The surface that this binder must cover mixes two chemistries at close quarters. Leucines and valines offer nonpolar patches, while acidic side chains (Glu46, Asp54, Glu64, Asp85, Asp88) and basic ones (Arg38, Arg57, Lys62) crowd around them. A binder here has to bury greasy surface without leaving a charge unpaired, and has to place each of its own charges beside the right partner.

The target is tropinone reductase I, a plant enzyme that reduces tropinone to tropine in tropane alkaloid synthesis. The binder is a nanobody, a single antibody domain that reaches its target mainly through three loops, CDR1 to CDR3. Residues are numbered sequentially along each chain, not by an antibody scheme. Structures and outcomes alike are computed: every result below is a forecast of how binding changes, and none has been measured.

Target sequence: MAELREKWSLKGTTALVTGGSKGIGYAIVEELANFGARVYTCSRNENELQECLDIWRKKGLKVEGSVCDLLSRTEREKLMKTIEDVFDGKLNILVNNAGVAIHKEAKDFTKQDYNIIMGTNFEAAYHLSQIAYPLLKASQNGNVIFVSSIAGFSALPSLSLYSASKGAINQMTKNLACEWAKDNIRVNSVAPAVILTPQIETAIKV

Starting nanobody sequence: QVQLVESGGGLVQAEGSLRLSCLVSGDIFSIATLGWYRQAPGKQREFVARITVYGEIKYADSVRGRFTISKDNSKKTLYLQMGSLQPEDTAVYYCRLLFLRIYWGQGTQVTVSS

In the starting model, CDR3 covers the nonpolar part of the site. Binder Leu98 rests on target Thr82, Phe99 on Gln50 and Leu53, and Leu100 on Leu49 and Gln50, while the backbone of Leu100 pairs with that of target Gly65 and Val67. Charged binder residues surround this core: Arg50 and Arg96 face Asp85, Arg101 faces Glu46, and Glu56 faces Lys62. Each design below edits the template, meaning the best design so far, and is compared with it.

The first design combines T33V in CDR1 with Y54F in CDR2. In the template, Thr33 hydrogen-bonds to target Glu64, and Tyr54 lies against Lys62. The verdict for this variant is a strongly impaired binder, by prediction, and the template stays unchanged. The model does not place the variant reliably, so its new contacts cannot be read. Both edits remove a hydroxyl group, and a likely cost is that valine cannot replace the hydrogen bond to Glu64.

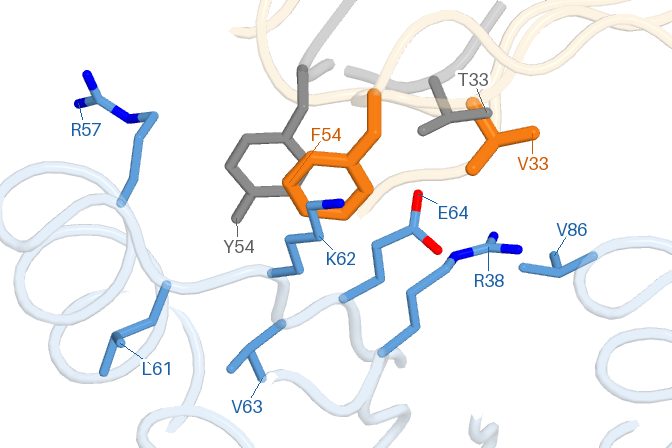
Close-up of T33V and Y54F, with the old side chains in gray, the new ones in orange and target residues, including Lys62, Val63 and Glu64, in blue. Here and below, any dashes link polar atoms that lie close in one sampled model; the description keeps to bonds found in a majority of the models.

The next design carries F99Y alone, in CDR3, where Phe99 packs against target Gln50 and Leu53. The edit keeps the aromatic ring and adds a hydroxyl. The predicted affinity of this variant is higher than that of the template, so F99Y is carried forward. Oddly, Tyr99 touches Gln50 and Leu53 only lightly in the model, and the contacts do not explain the gain.

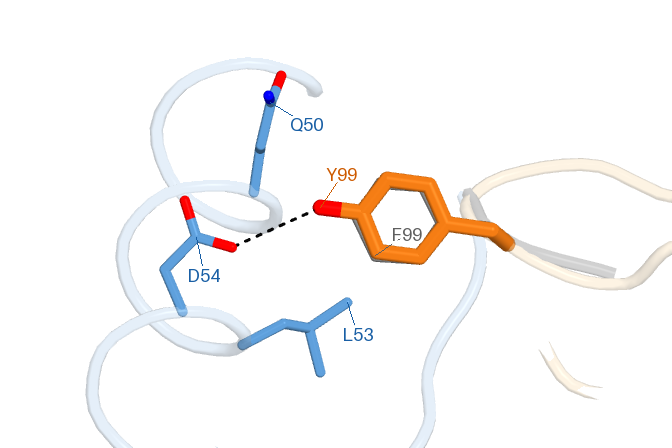
Close-up of F99Y beside target residues Gln50, Leu53 and Asp54.

Y54A and L98F come together in the following design. In the new template, Tyr54 packs on target Lys62 and hydrogen-bonds to the backbone of Val63, and Leu98 sits against Thr82. This variant is predicted to be strongly affinity-lowering, and the template is kept. No dependable placement emerges, so neither new side chain can be assigned contacts. Alanine has neither the ring nor the hydroxyl that Tyr54 uses, which may account for part of the loss; the share due to L98F is unknown.

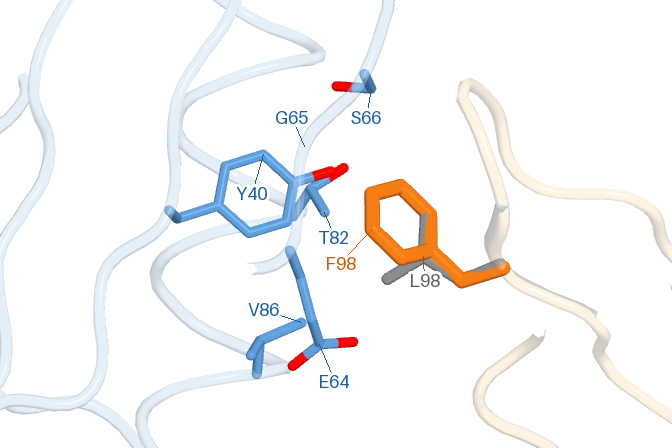
Close-up of L98F, laid onto the earlier design's pose, near target residues Tyr40, Thr82 and Val86.

Another design pairs L98H with R101I, both in CDR3. Leu98 again covers target Thr82, and Arg101 forms a salt bridge with Glu46. The computed verdict is a severely impaired binder, and neither edit is kept. The model gives no trustworthy position for either replacement. Isoleucine carries no charge, so it cannot answer Glu46 as arginine does, a plausible contribution to the loss.

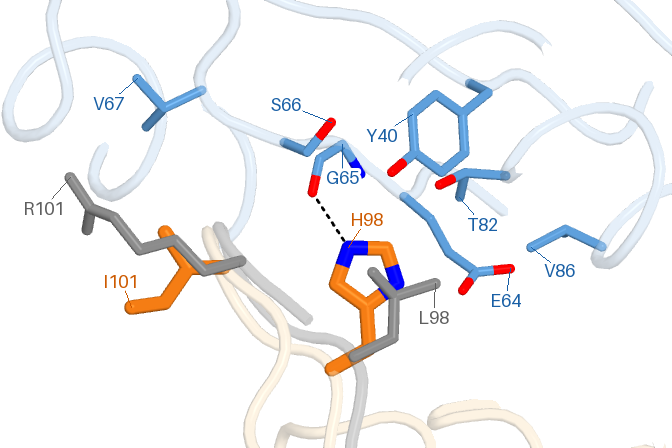
Close-up of L98H and R101I, with target residues including Tyr40, Val67 and Thr82.

T33Y and Y99Q are tried together next. Thr33 holds its hydrogen bond to target Glu64, while Tyr99 lightly touches Gln50 and Leu53. The variant's affinity is estimated to be far lower than that of the template, which stands. Here the new contacts are visible: Tyr33 hydrogen-bonds to the backbone of Asp85 and packs on Val86, and Gln99 hydrogen-bonds to Gln50. Elsewhere, however, Tyr37 no longer packs on Asp85, and two salt bridges vanish, Glu56 with Lys62 and Arg96 with Asp85. The new hydrogen bonds probably do not repay those lost charge pairs.

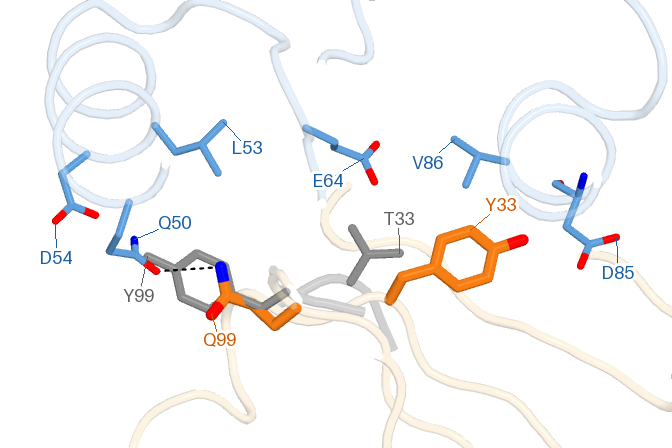
Close-up of T33Y and Y99Q, with target residues including Gln50, Glu64, Asp85 and Val86.

The design after that joins Y54E to L98S. Tyr54 lies over target Lys62 and hydrogen-bonds to the backbone of Val63; Leu98 packs on Thr82. The variant is predicted to be strongly affinity-lowering, and the template does not change. The pose is again too uncertain to yield contacts. Serine is small and polar, so it likely gives up much of the nonpolar surface that Leu98 buries, although a separate penalty from Y54E cannot be ruled out.

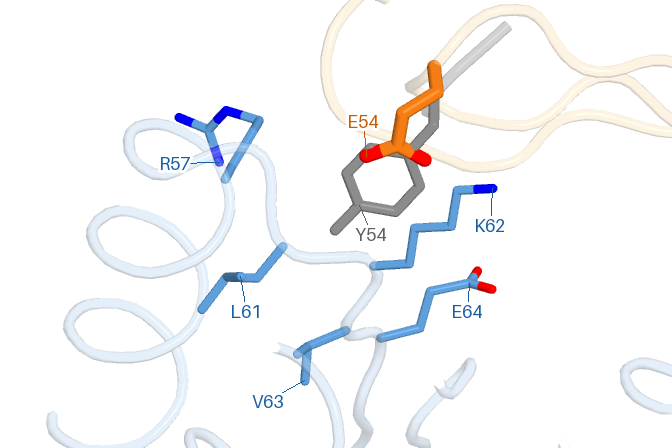
Close-up of Y54E, laid onto the earlier design's pose, near target residues Arg57, Lys62, Val63 and Glu64.

V53L in CDR2 is then combined with Y99P in CDR3. Val53 makes only slight contact with target Arg57, and Tyr99 grazes Gln50 and Leu53. The predicted verdict is a greatly impaired binder, so both edits are dropped. The new contacts cannot be resolved. V53L is a modest change in size, whereas proline removes the aromatic ring and stiffens the loop, so Y99P is the likelier source of harm, though the pair does not prove it.

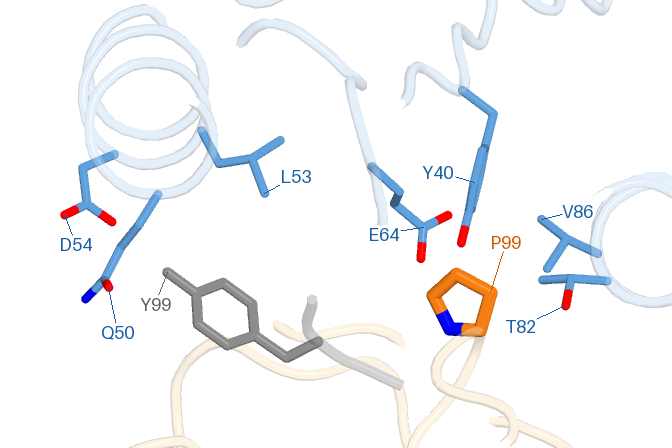
Close-up of Y99P, laid onto the earlier design's pose, near target residues including Gln50, Leu53 and Asp54.

A single edit, L100R, tests a charge at the center of CDR3. Leu100 packs on target Leu49 and Gln50, and its backbone pairs with Gly65 and Val67. The variant's affinity is predicted to be far lower than that of the template, which remains in place. Yet the contacts look rich: Arg100 forms a salt bridge with Glu46, hydrogen-bonds to Gln50, packs on Glu46, Leu49 and Gln50, and keeps the backbone pairing. Tyr99 also gains packing on Leu53, while Leu98 loses Thr82. The likely price, which a contact list does not show, is that of burying a charged group beside nonpolar Leu49.

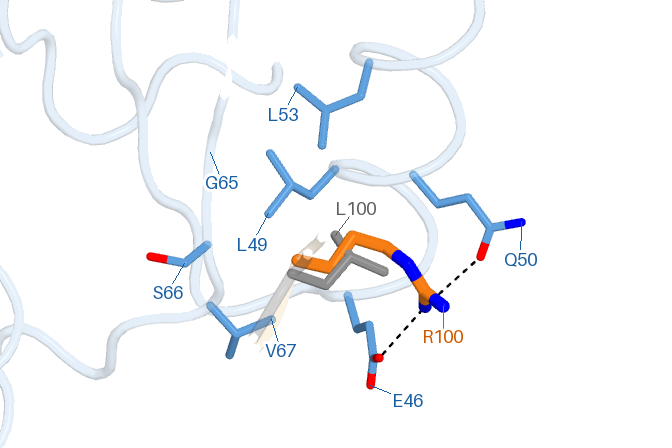
Close-up of L100R among target residues including Glu46, Leu49, Gln50 and Leu53.

R50S and R101Y make up the following design. Arg50, in CDR2, forms salt bridges with target Asp85 and Asp88, and Arg101 forms one with Glu46. The variant is predicted to be affinity-lowering, and the template is retained. Ser50 has no steady contact with the target, while Tyr101 hydrogen-bonds to Glu46 and packs on Glu46 and Val67. Lys58 picks up a hydrogen bond to the backbone of Asp85. Serine leaves two aspartates without their positive partner, which probably outweighs what Tyr101 and Lys58 provide.

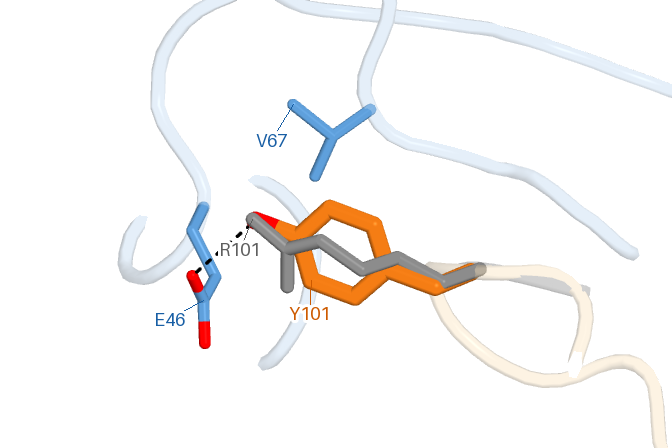
Close-up of R101Y beside target residues Glu46 and Val67.

T33H and Y99R are tested as a pair. Thr33 hydrogen-bonds to target Glu64, and Tyr99 lightly touches Gln50 and Leu53. The predicted verdict is an impaired binder, and the template persists. His33 turns to Asp85, with a hydrogen bond, and packs on Val86. Arg99 packs on Leu53 and forms a salt bridge with Asp54, but it also lies close to the like charge of Arg57. Tyr37 loses its packing on Asp85, and the salt bridges of Arg50 with Asp88 and Glu56 with Lys62 disappear. As with T33Y and Y99Q, the new contacts seem not to make up for the lost ones.

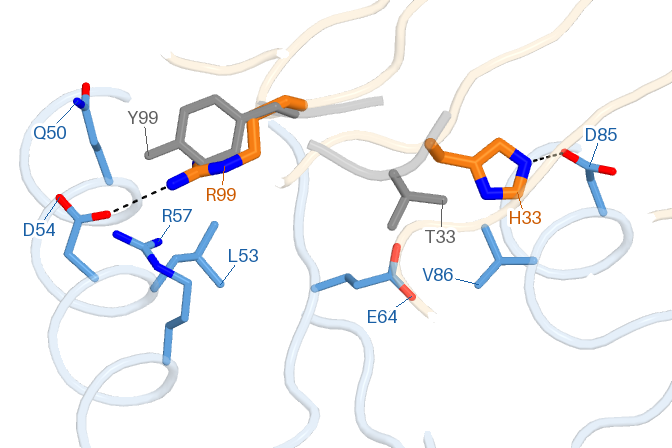
Close-up of T33H and Y99R, with target residues including Asp54, Arg57, Asp85 and Val86.

Two larger aromatic groups arrive with Y54W and L100F. Tyr54 packs on target Lys62 and hydrogen-bonds to the backbone of Val63; Leu100 packs on Leu49 and Gln50 above its backbone pairing. The variant's affinity is estimated to be lower than that of the template, which is kept. Trp54 packs on Lys62 and Glu64 but loses the hydrogen bond to Val63. Phe100 keeps the backbone pairing and adds Glu46 to its packing. Tyr99 now packs on Leu53 and Arg101 on Glu46, while Leu98 moves from Thr82 to Tyr40. The lost hydrogen bond may matter, but the contacts alone do not settle the result.

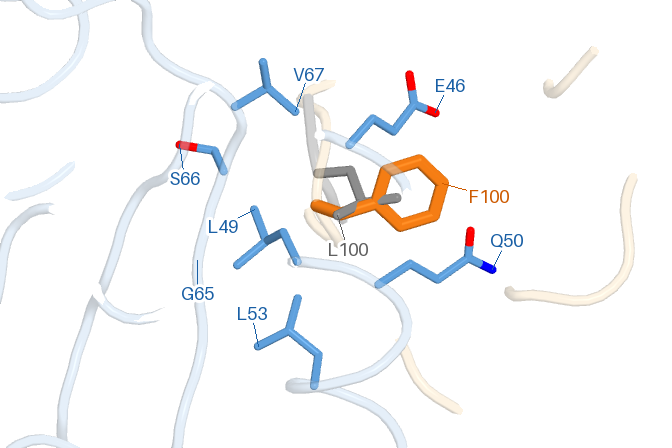
Close-up of L100F among target residues including Glu46, Leu49, Gln50 and Leu53.

L100I stands alone in the next design, replacing one aliphatic side chain with another of equal size but different branching. Leu100 touches target Leu49 and Gln50 and pairs through its backbone with Gly65 and Val67. The variant is predicted to be affinity-preserving, about level with the template, which is not replaced. Ile100 holds the backbone pairing and packs on Glu46, Leu49, Gln50 and Leu53. Similar size and greasiness probably explain the similar result.

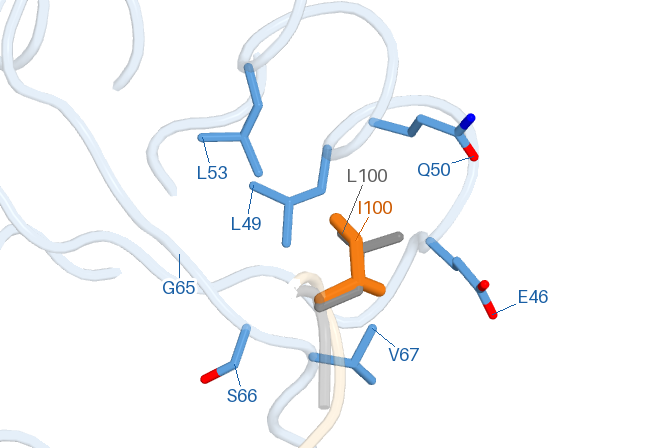
Close-up of L100I among target residues including Glu46, Leu49, Gln50 and Leu53.

R50K joins L100V in another design. Arg50 bridges target Asp85 and Asp88, and Leu100 makes its usual packing and backbone contacts. The computed verdict is a severely impaired binder, and the template carries on. Lys50 keeps the salt bridge with Asp88 and hydrogen-bonds to the backbone of Asp85 and Val86, but its salt bridge with Asp85 is gone. Val100 keeps the backbone pairing and packs on Glu46 and Gln50, no longer on Leu49. Tyr99 gains packing on Gln50 and Arg101 on Glu46, while Glu56 loses its salt bridge with Lys62. The missing charge pairs are a reasonable suspect, but the two edits cannot be separated.

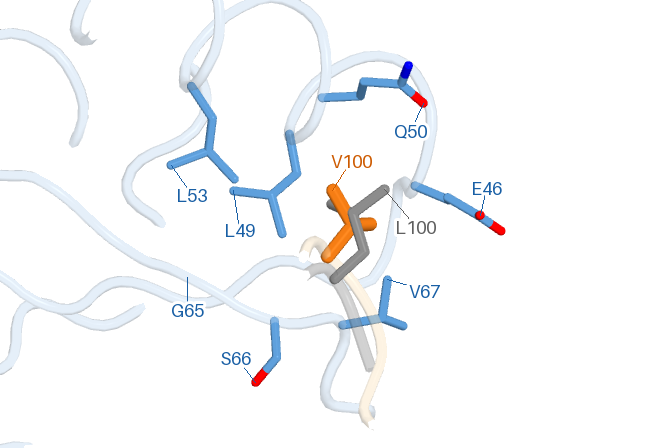
Close-up of L100V among target residues including Glu46, Leu49, Gln50 and Leu53.

L100M, again a single edit, swaps the branched leucine for a longer, flexible side chain. The old contacts are those with target Leu49 and Gln50, plus the backbone pairing with Gly65 and Val67. The variant's affinity is predicted to be close to that of the template, which stays. Met100 packs on Glu46, Leu49, Gln50 and Leu53 with the pairing intact, and Tyr99 now packs on Leu53. Methionine is also nonpolar and of similar bulk, which fits the even result.

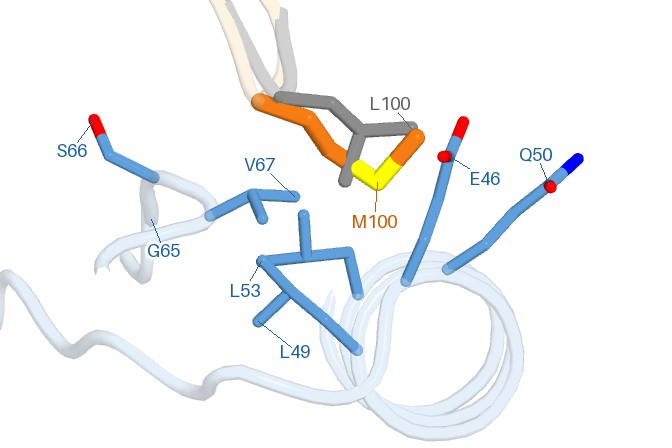
Close-up of L100M among target residues including Glu46, Leu49, Gln50 and Leu53.

I31K in CDR1 is combined with R101Y in CDR3. Ile31 packs on target Arg57, and Arg101 forms its salt bridge with Glu46. This variant is predicted to be affinity-enhancing, and both edits enter the template. Lys31 forms a salt bridge with Asp54 and still packs on Arg57, despite the like charge there. Tyr101 hydrogen-bonds to Glu46 and packs on Glu46 and Val67, and Tyr99 gains packing on Leu53. The new charge pair with Asp54 is a likely contributor, but the shares of the two edits remain unknown.

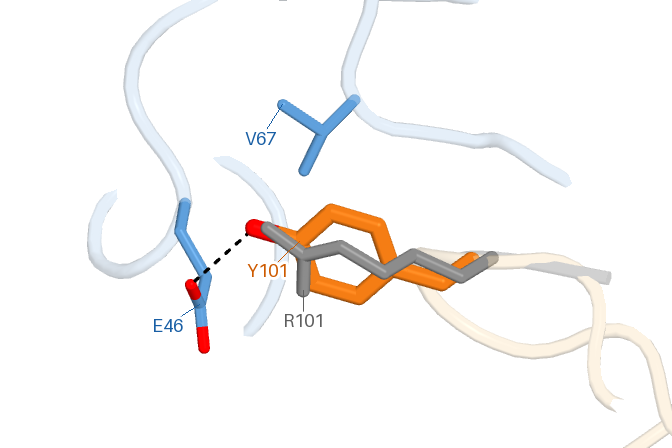
Close-up of R101Y beside target residues Glu46 and Val67.

R50L and L100M are then placed on this updated template. Arg50 now forms salt bridges with target Asp85 and Asp88, hydrogen-bonds to the backbone of Asp85 and Val86, and packs on Val86, with the like charge of Arg38 nearby. Leu100 keeps its familiar contacts. The predicted verdict is an impaired binder, and the template is left as it was. Leu50 only packs on Asp85. Met100 packs on Glu46, Leu49 and Gln50 and keeps the backbone pairing. Val53 gains packing on Glu64, and Tyr54 trades its hydrogen bond to Arg38 for contacts with Val63. Because L100M alone was nearly neutral in the earlier template, the loss of arginine's charge is the likelier cause.

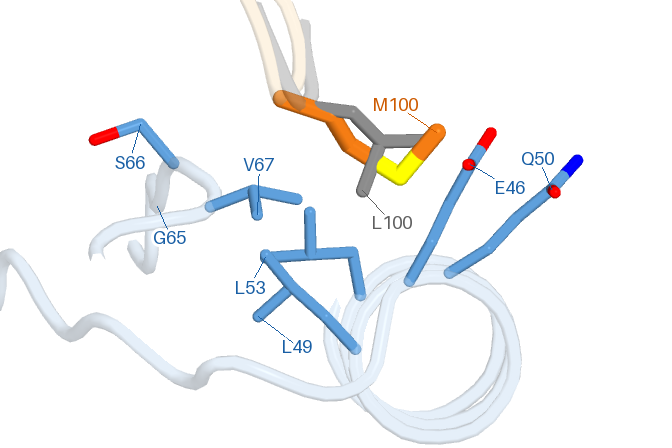
Close-up of L100M among target residues including Glu46, Leu49, Gln50 and Leu53.

T33S and V53S bring two serines to the same neighborhood. Thr33 hydrogen-bonds to target Glu64, while Val53 only brushes Arg57, Val63 and Glu64. The variant's affinity is estimated to be higher than that of the template, and both edits are carried forward. Ser33 now barely meets Glu64, but Ser53 hydrogen-bonds to it through both side chain and backbone, and packs on it as well. A small polar residue probably suits acidic Glu64 better than valine does, though the separate effect of T33S is not known.

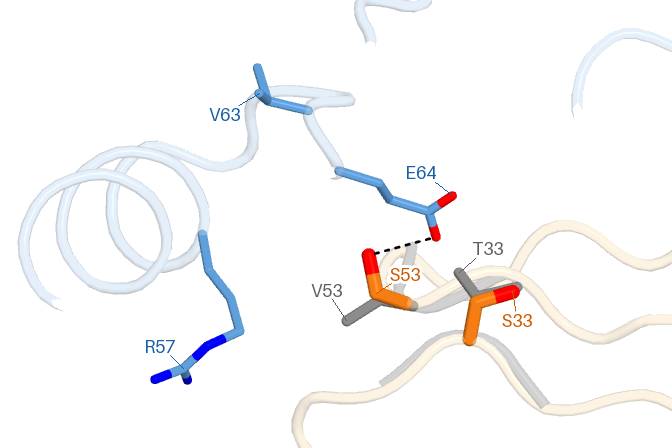
Close-up of T33S and V53S beside target residues Arg57, Val63 and Glu64.

This variant is the best design overall, predicted to be far better than the starting nanobody. It carries I31K, T33S, V53S, F99Y and R101Y.

Best nanobody sequence: QVQLVESGGGLVQAEGSLRLSCLVSGDIFSKASLGWYRQAPGKQREFVARITSYGEIKYADSVRGRFTISKDNSKKTLYLQMGSLQPEDTAVYYCRLLYLYIYWGQGTQVTVSS

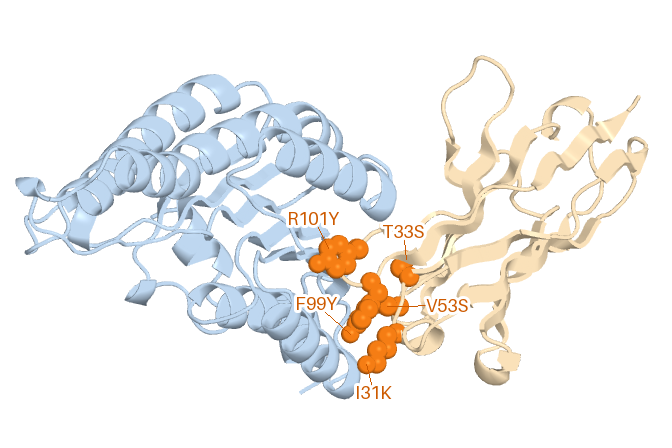
The whole complex of the best design, with the target in pale blue, the binder in pale orange and the side chains that differ from the start as orange spheres.

Taken together, the predictions favor a nonpolar CDR3 center ringed by well-matched polar and charged groups. At position 100 the site wants an uncharged aliphatic side chain: leucine, isoleucine and methionine score alike in the model, while arginine alone is far worse despite its added contacts. Valine and phenylalanine appear only in losing pairs, so their own effects stay open. Leucine is the safest choice at 98, where phenylalanine, histidine and serine all occur in losing pairs. At 99, tyrosine is favored over phenylalanine by a direct comparison, and in the best design it packs on Gln50 and Leu53 and hydrogen-bonds to Asp54; glutamine, proline and arginine there accompany losses.

Around that center, Arg50 deserves protection, since it answers Asp85 and Asp88 and every design that replaces it is predicted to be worse, even with lysine. Lys31 can pair with Asp54, and Tyr101 can serve Glu46 and Val67 without a charge, though their joint gain is not divided between them. Near Glu64, small hydroxyl residues at 33 and 53 look suitable, while valine, tyrosine and histidine at 33 occur only in losing pairs. Tyr54 is best left alone, as every design that changes it fares worse, always alongside a second edit. Tyr37, Glu56, Lys58 and Arg96 are never edited, but their contacts with Asp85, Lys62 and Asp88 recommend keeping them. What to avoid is a charge buried in the nonpolar center, the removal of a charge that already has its partner, and trust in a longer contact list as proof of a stronger binder.